The target was a HicB family antitoxin from a type II toxin-antitoxin system of Dyadobacter, possibly a single domain of the protein. The site lay mostly on its strands, with adjoining loops and part of a helix.

Target sequence: MKKPKIVLEVIKEEDGFSAIADIDDKFIGTQGDNMDELKQNILEVVNLTFSEDGFTYSIDEIELRLPIEKPETLLH

Starting nanobody: QLQLVESGGGLVQAGGSLRLSCTASGSTFAAGWFRQGPGKEREFVAVIFWDGRTTYYVDSVKGRFTISRDNAKNTLYLQMNSLKSEDTAVYYCAANDLDDPGSSYWGKGTRVTVSS

Modelled complex:
Amino acid sequence: MKKPKIVLEVIKEEDGFSAIADIDDKFIGTQGDNMDELKQNILEVVNLTFSEDGFTYSIDEIELRLPIEKPETLLH
Amino acid sequence: QLQLVESGGGLVQAGGSLRLSCTASGSTFAAGWFRQGPGKEREFVAVIFWDGRTTYYVDSVKGRFTISRDNAKNTLYLQMNSLKSEDTAVYYCAANDLDDPGSSYWGKGTRVTVSS
């Protein structure tokens, strides 16, 4: 059994943040009022999702990607 | 345990419209649409959260697709306008249970084919 790499897309909202993922056919969606709360909720959801497979994650093992355009996209 | 059933797929000409539906057997917190085109990995399309107002779309569909939900019917919708051949894919509904944030459910998919 191979420990999945965890990558979530972060969505910035007017009043908070959301995160979504499709990892090994598991859909993850969660929210937070600020980035600290979002990270706490991500950590909880990821560990709930993969605990039956025997995996435990720290926040350092979770990659967050912003859905906003990169600076180089603005130069094009 | 949630069951998700998609409907509304079909064959449509480029520039046309389709409306996809996904009926859940219970309440969802986050629900969204993903798609898998021929020879491609499944990709995110759109998501909507339980408040009915928090939405996000992949850049390629912004302005053309609208996600919505009717919580009284436990139903998720994707209105697809100005369809392009690159929108051809199997569209999957995905959700987690409102009260179980670690849960994950997928529908069987509905096929959308956009012809030129």

All structures were computed, and every change in binding was judged from a model's prediction rather than by experiment. Below, target residues are always labelled as such; all others belong to the binder.

At the start, A30, F34, A94, S104 and W106 gathered around target F27. F44 and V47 met target I20, F49 lay across target S18, G29, T30 and Q31, and R42 formed salt bridges with target D22 and D25. Each trial edited the reference, meaning the best design up to that point.

Trial 1 was F29Y+N96Q+P101L. F29 had rested against target T30 and Q31, N96 had hydrogen-bonded to the backbone of target G29, and P101 had brushed target V45 and L48. The result was a large predicted gain, and this design became the reference. Y29 hydrogen-bonded to target Q31, Q96 kept the backbone bond while packing against target F27, I28 and G29, and L101 stayed peripheral. The added hydroxyl and longer amide side chain plausibly helped, though no edit was tested alone.

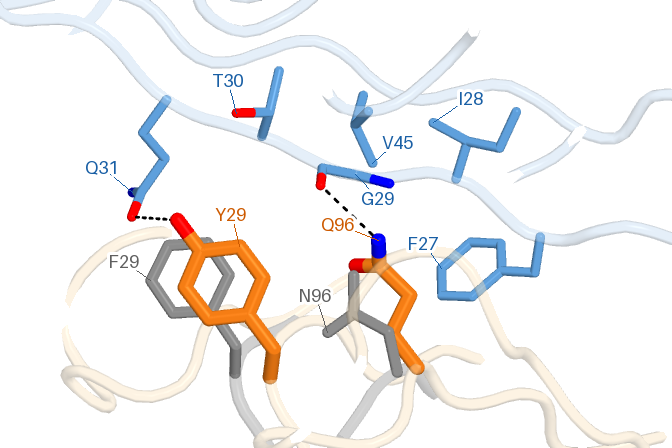
N96Q and F29Y near target F27, I28, G29 and Q31, with old side chains gray, new ones orange and target residues blue. Here and below, any dashes link polar atoms that lie close in one sampled model; some don't hold up in repeat predictions, and the text doesn't count them.

Trial 2 made T54V+D100N. T54 had touched target E13 and hydrogen-bonded to target Q31, while D100 had no lasting partner. A predicted gain followed, and both edits were kept. V54 only grazed target E13 and N100 remained free, but F44 picked up target A21, D22 and F27. The edited residues' contacts did not explain the gain; removing a negative charge facing an acidic target may have helped.

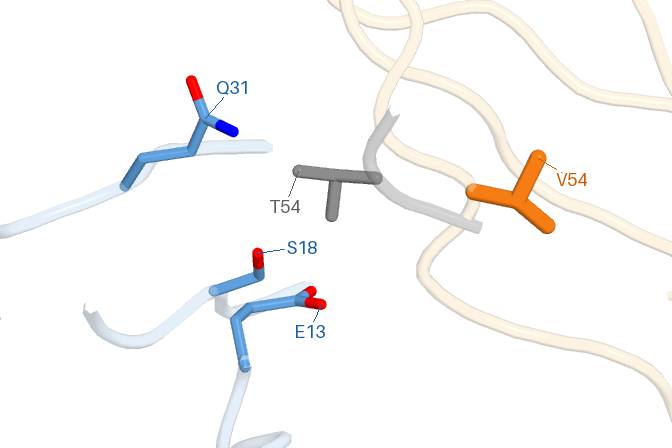
T54V beside target E13, S18 and Q31.

In trial 3, V47S+S104E changed a valine lying against target I20 and F27 and a serine that touched target F27 and bonded to its backbone. The predicted loss was large. The complex could not be modelled reliably, leaving no contacts to read. Serine may have covered the hydrophobic patch poorly, and glutamate may have been repelled by nearby acidic residues.

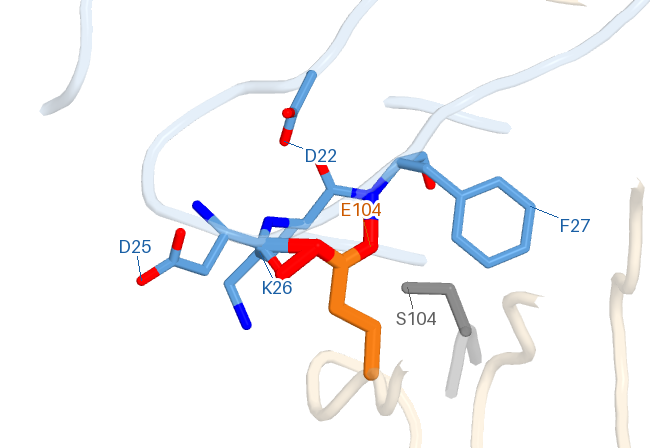
S104E with target D22, D25, K26 and F27.

Trial 4 combined V54I+Q96G+S104N. V54 had grazed target E13, while Q96 and S104 had bonded to the backbone of target G29 and F27, respectively. This brought a large predicted loss, with no dependable binding geometry. Glycine has no side chain to supply glutamine's bond, and asparagine may not have fitted where serine did.

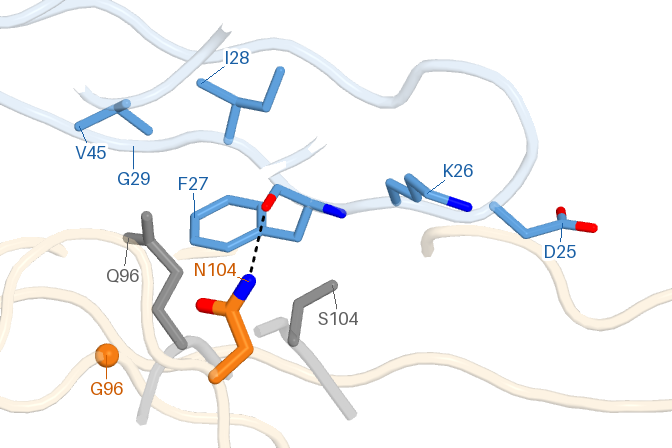
S104N and Q96G along target K26, F27, I28 and G29.

Trial 5 tried F49T+G102L. F49 had spanned target S18, I20, G29, T30 and Q31, and G102 had skimmed target L48 and T49 on the helix. The pair gave a large predicted loss, and the binder's placement became uncertain. Threonine probably could not cover the surface under the aromatic ring, and leucine may have crowded the helix.

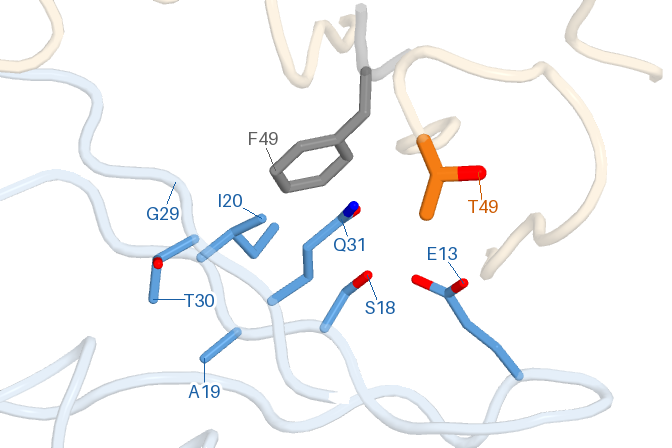
F49T over target S18, I20, G29, T30 and Q31.

Trial 6, D51T+G102Q, altered two light contacts, D51 with target Q31 and G102 with target L48 and T49. A large loss was predicted. T51 had no stable partner, Q102 leaned on target L48, and F34 lost target D22. These small shifts hardly accounted for the size of the loss, though glycine's flexibility might have mattered to the loop.

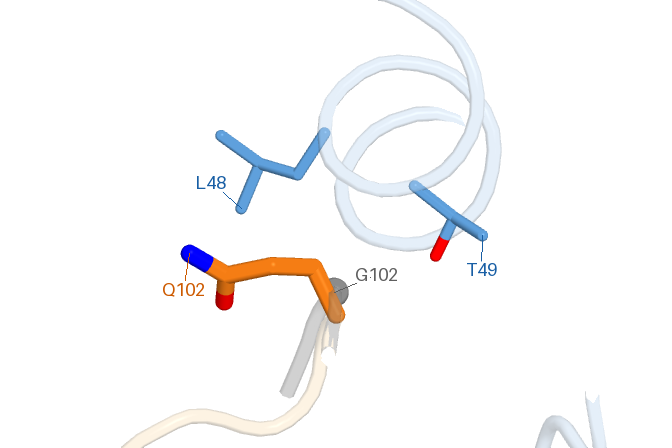
G102Q next to target L48 and T49.

Trial 7 introduced A30M+F49S, replacing the alanine against target F27 and the ring lying across the target's strands. It ended in a large predicted loss. M30 reached target F27, G29 and Q31, but S49 kept only a faint touch on target Q31, and F44 lost target A21, D22 and F27. Methionine's extra reach apparently did not make up for the missing ring.

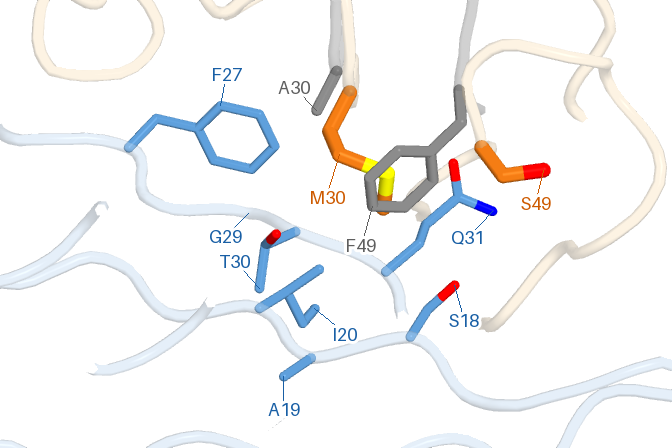
F49S and A30M with target I20, F27, G29 and Q31.

Trial 8 was W50R+A95M. W50 had made no consistent contact, and A95 had just reached target F27. The edits produced a predicted gain and entered the reference. R50 still had no partner and M95 remained marginal, although D51 now hydrogen-bonded to target Q31. Any benefit was probably indirect, perhaps through loop shape or a positive charge suited to the acidic target.

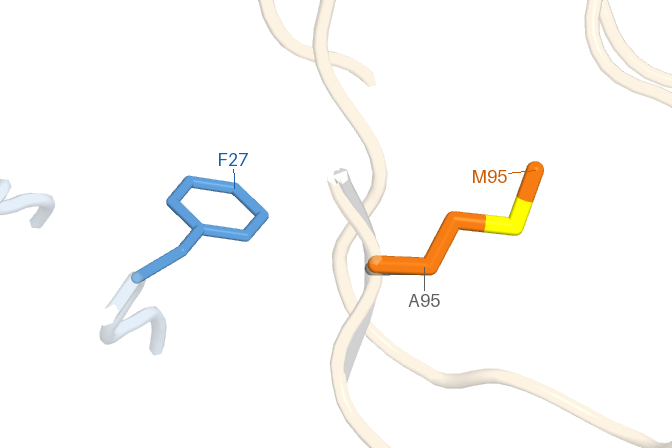
A95M beside target F27.

In trial 9, Y29L+A94W replaced the tyrosine bonded to target Q31 and an alanine set against target F27. The outcome was a large predicted loss, without a trustworthy model of the complex. Leucine cannot make that hydrogen bond, and tryptophan was probably too bulky for the crowded space around target F27.

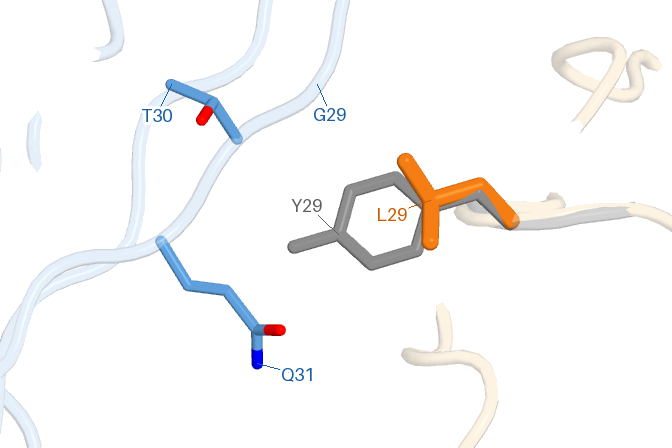
Y29L, overlaid on the earlier design's pose, near target G29, T30 and Q31.

Trial 10 made T55H+G102F+S104L. T55 had hydrogen-bonded to target E13 and S18, G102 had skimmed the target helix, and S104 had bonded to the backbone of target F27. A large predicted loss resulted, and no reliable arrangement emerged. Three small residues had grown at once, so crowding and broken hydrogen bonds were both plausible causes.

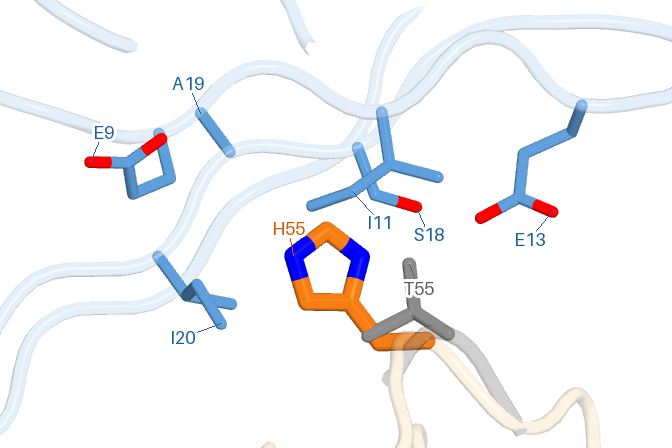
T55H, overlaid on the earlier design's pose, near target I11, E13 and S18.

Trial 11, Y29F+L101P, restored two starting residues. Y29 had bonded to target Q31, and L101 had brushed target V45 and T49. The reversal gave a predicted loss. F29 touched target Q31 without a hydrogen bond, and P101 sat lightly on the helix. D51 also lost its bond to target Q31, and Q96 its contact with target I28. This fitted a useful role for the tyrosine hydroxyl, though proline's stiffness could also have contributed.

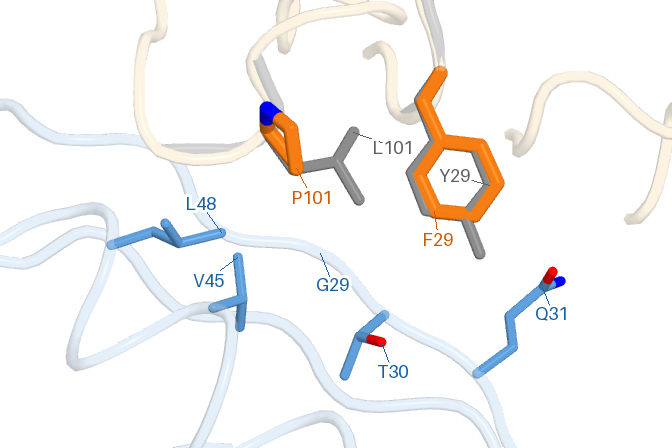
Y29F and L101P with target Q31, V45 and L48.

Trial 12 tested Q96S+G102A. Q96 had lain along target I28 and G29, bonding to the latter's backbone, and G102 had grazed target L48 and T49. The prediction was a large loss. A102 met those helix residues more fully, but S96 only brushed target F27, and the bonds from D51 to target Q31 and T55 to target S18 disappeared. Serine was probably too short to reach the backbone as asparagine and glutamine had.

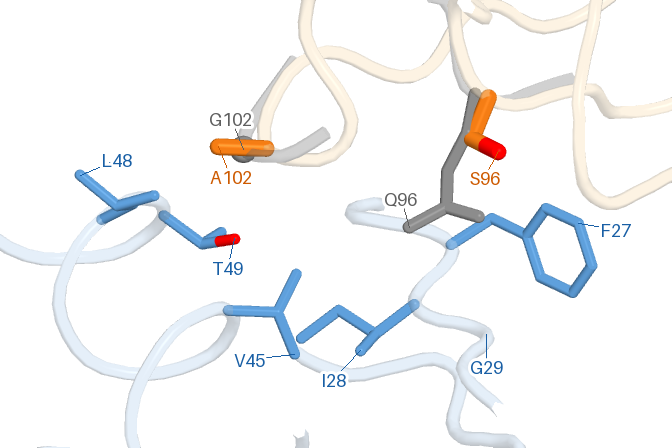
Q96S and G102A with target I28, G29, L48 and T49.

Trial 13 paired F49I+V54I, changing the ring over the target's strands and the valine at the edge of target E13. The design suffered a large predicted loss. I54 packed against target E13 and Q31, but I49 made only glancing contacts, and D51 and T55 each lost a hydrogen bond. Hydrophobicity alone seemed insufficient at position 49, where a flat ring can cover more than a branched chain.

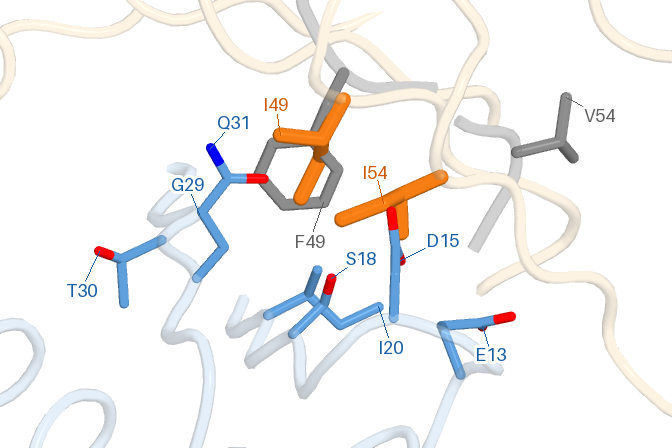
F49I and V54I near target E13, S18, T30 and Q31.

Trial 14 was A30I+F49N+R53H. A30 had touched target F27, F49 had covered the strands, and R53 had formed salt bridges with target E13 and D15. The predicted loss was large, and the binder could not be placed with confidence. Losing both the ring and a dependable positive charge was a likely cause, though isoleucine's bulk could not be excluded.

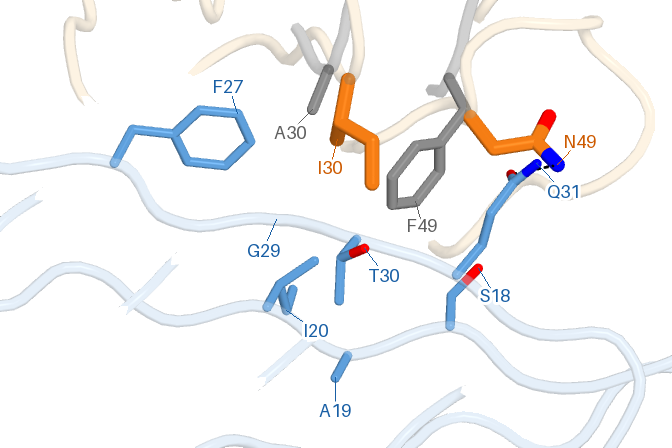
F49N and A30I with target S18, I20, F27 and G29.

In trial 15, A30T+L101G edited the alanine on target F27 and the leucine lightly touching target V45 and T49. A large predicted loss followed. T30 added target G29, and G101 skimmed target L48 and T49. Q96 gained a bond to the backbone of target F27 but stopped packing against target G29, and R53 lost its bridge to target D15. These mixed changes gave no clear explanation; a second consecutive glycine may have loosened the loop.

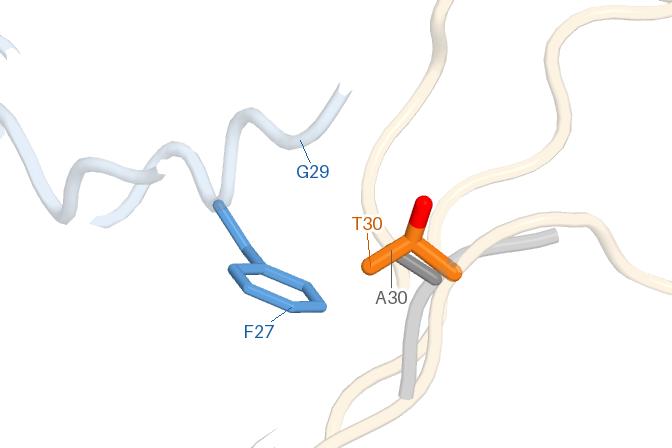
A30T beside target F27 and G29.

Trial 16 tried Y29R+R53Y. Y29 had bonded to target Q31, and R53 had paired with target E13 and D15. The exchange led to a large predicted loss. R29 found no regular partner, D51 lost its bond to target Q31, and Y53 touched and hydrogen-bonded to target E13. A neutral tyrosine probably could not replace the salt bridges, and the lost bonds to target Q31 may have added to the cost.

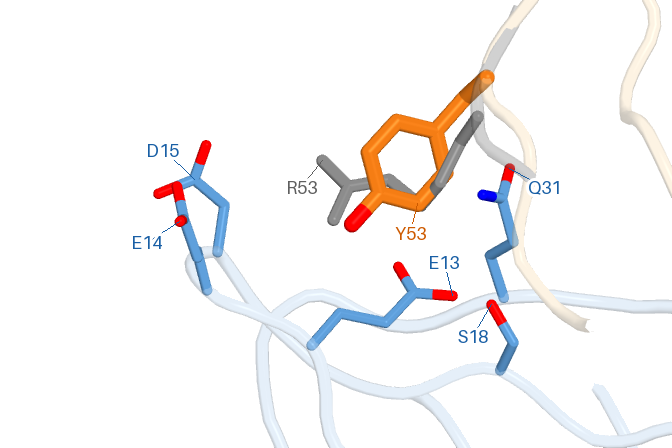
R53Y facing target E13, E14 and D15.

Trial 17 combined V47F+R53L+T55K. V47 had contacted target I20 and F27, R53 had bridged target E13 and D15, and T55 had bonded to target E13 and S18. Together the edits caused a large predicted loss. Neither L53 nor K55 held on to the target, F47 kept only target I20, and F44 lost target A21, D22 and F27. Lysine apparently could not rescue the polar network from position 55, and the new ring may have displaced F44.

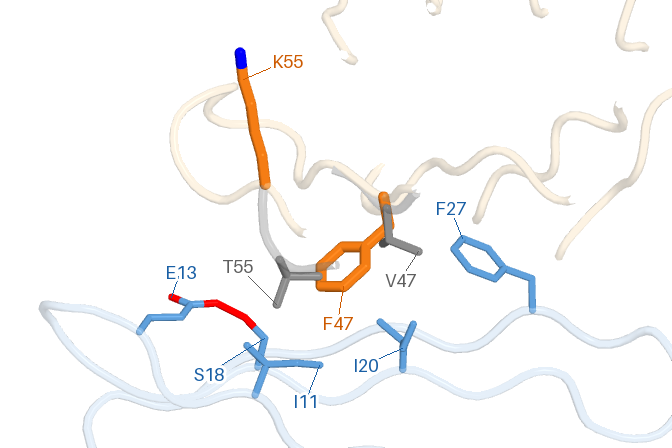
V47F and T55K with target E13, S18, I20 and F27.

Trial 18 made M95A+L101I. M95 had grazed target F27, and L101 target V45 and T49. Predicted binding was essentially unchanged, so the reference stayed. A95 remained marginal, while I101 settled against target V45. Methionine therefore looked dispensable, which hinted that W50R mattered more in trial 8, although the accompanying edit left that unproven.

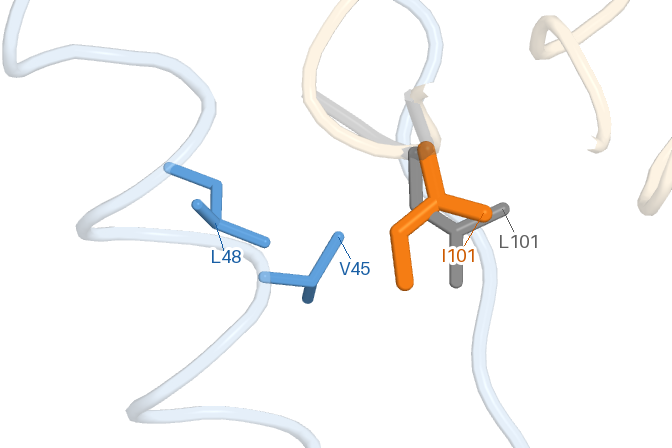
L101I near target V45 and L48.

The best design came from trial 8. It carried F29Y+W50R+T54V+A95M+N96Q+D100N+P101L and showed a large predicted gain over the start, with a confidently modelled interface.

Its sequence: QLQLVESGGGLVQAGGSLRLSCTASGSTYAAGWFRQGPGKEREFVAVIFRDGRVTYYVDSVKGRFTISRDNAKNTLYLQMNSLKSEDTAVYYCAMQDLDNLGSSYWGKGTRVTVSS

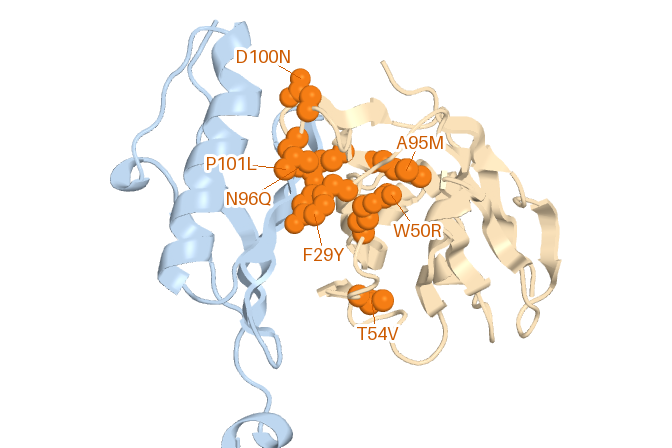
The whole final complex, with the target pale blue, the binder pale orange and side chains that differ from the start as orange spheres.

The predictions favored a binder that enclosed target F27 and I20 with aromatic F34, F44 and W106 and compact A30, V47 and A94, while laying the flat ring of F49 across the strands. Around that core they favored hydrogen-bonding side chains of suitable reach: Q96 and S104 for the target's backbone, Y29 and D51 for target Q31, and T55 for target E13 and S18. Arginines matched the acidic edges, R42 at target D22 and D25 and R53 at target E13 and D15.

Because edits always came in groups, the lessons for single positions remained inferences. With that caution, the predictions argued against removing the ring at 49, shortening 96, removing the charge at 53, replacing the tyrosine at 29, or enlarging 30, 55, 94, 102 or 104. The predicted gains came from refining polar contacts and changing peripheral residues, twice with a shift toward positive charge, while leaving the hydrophobic core intact.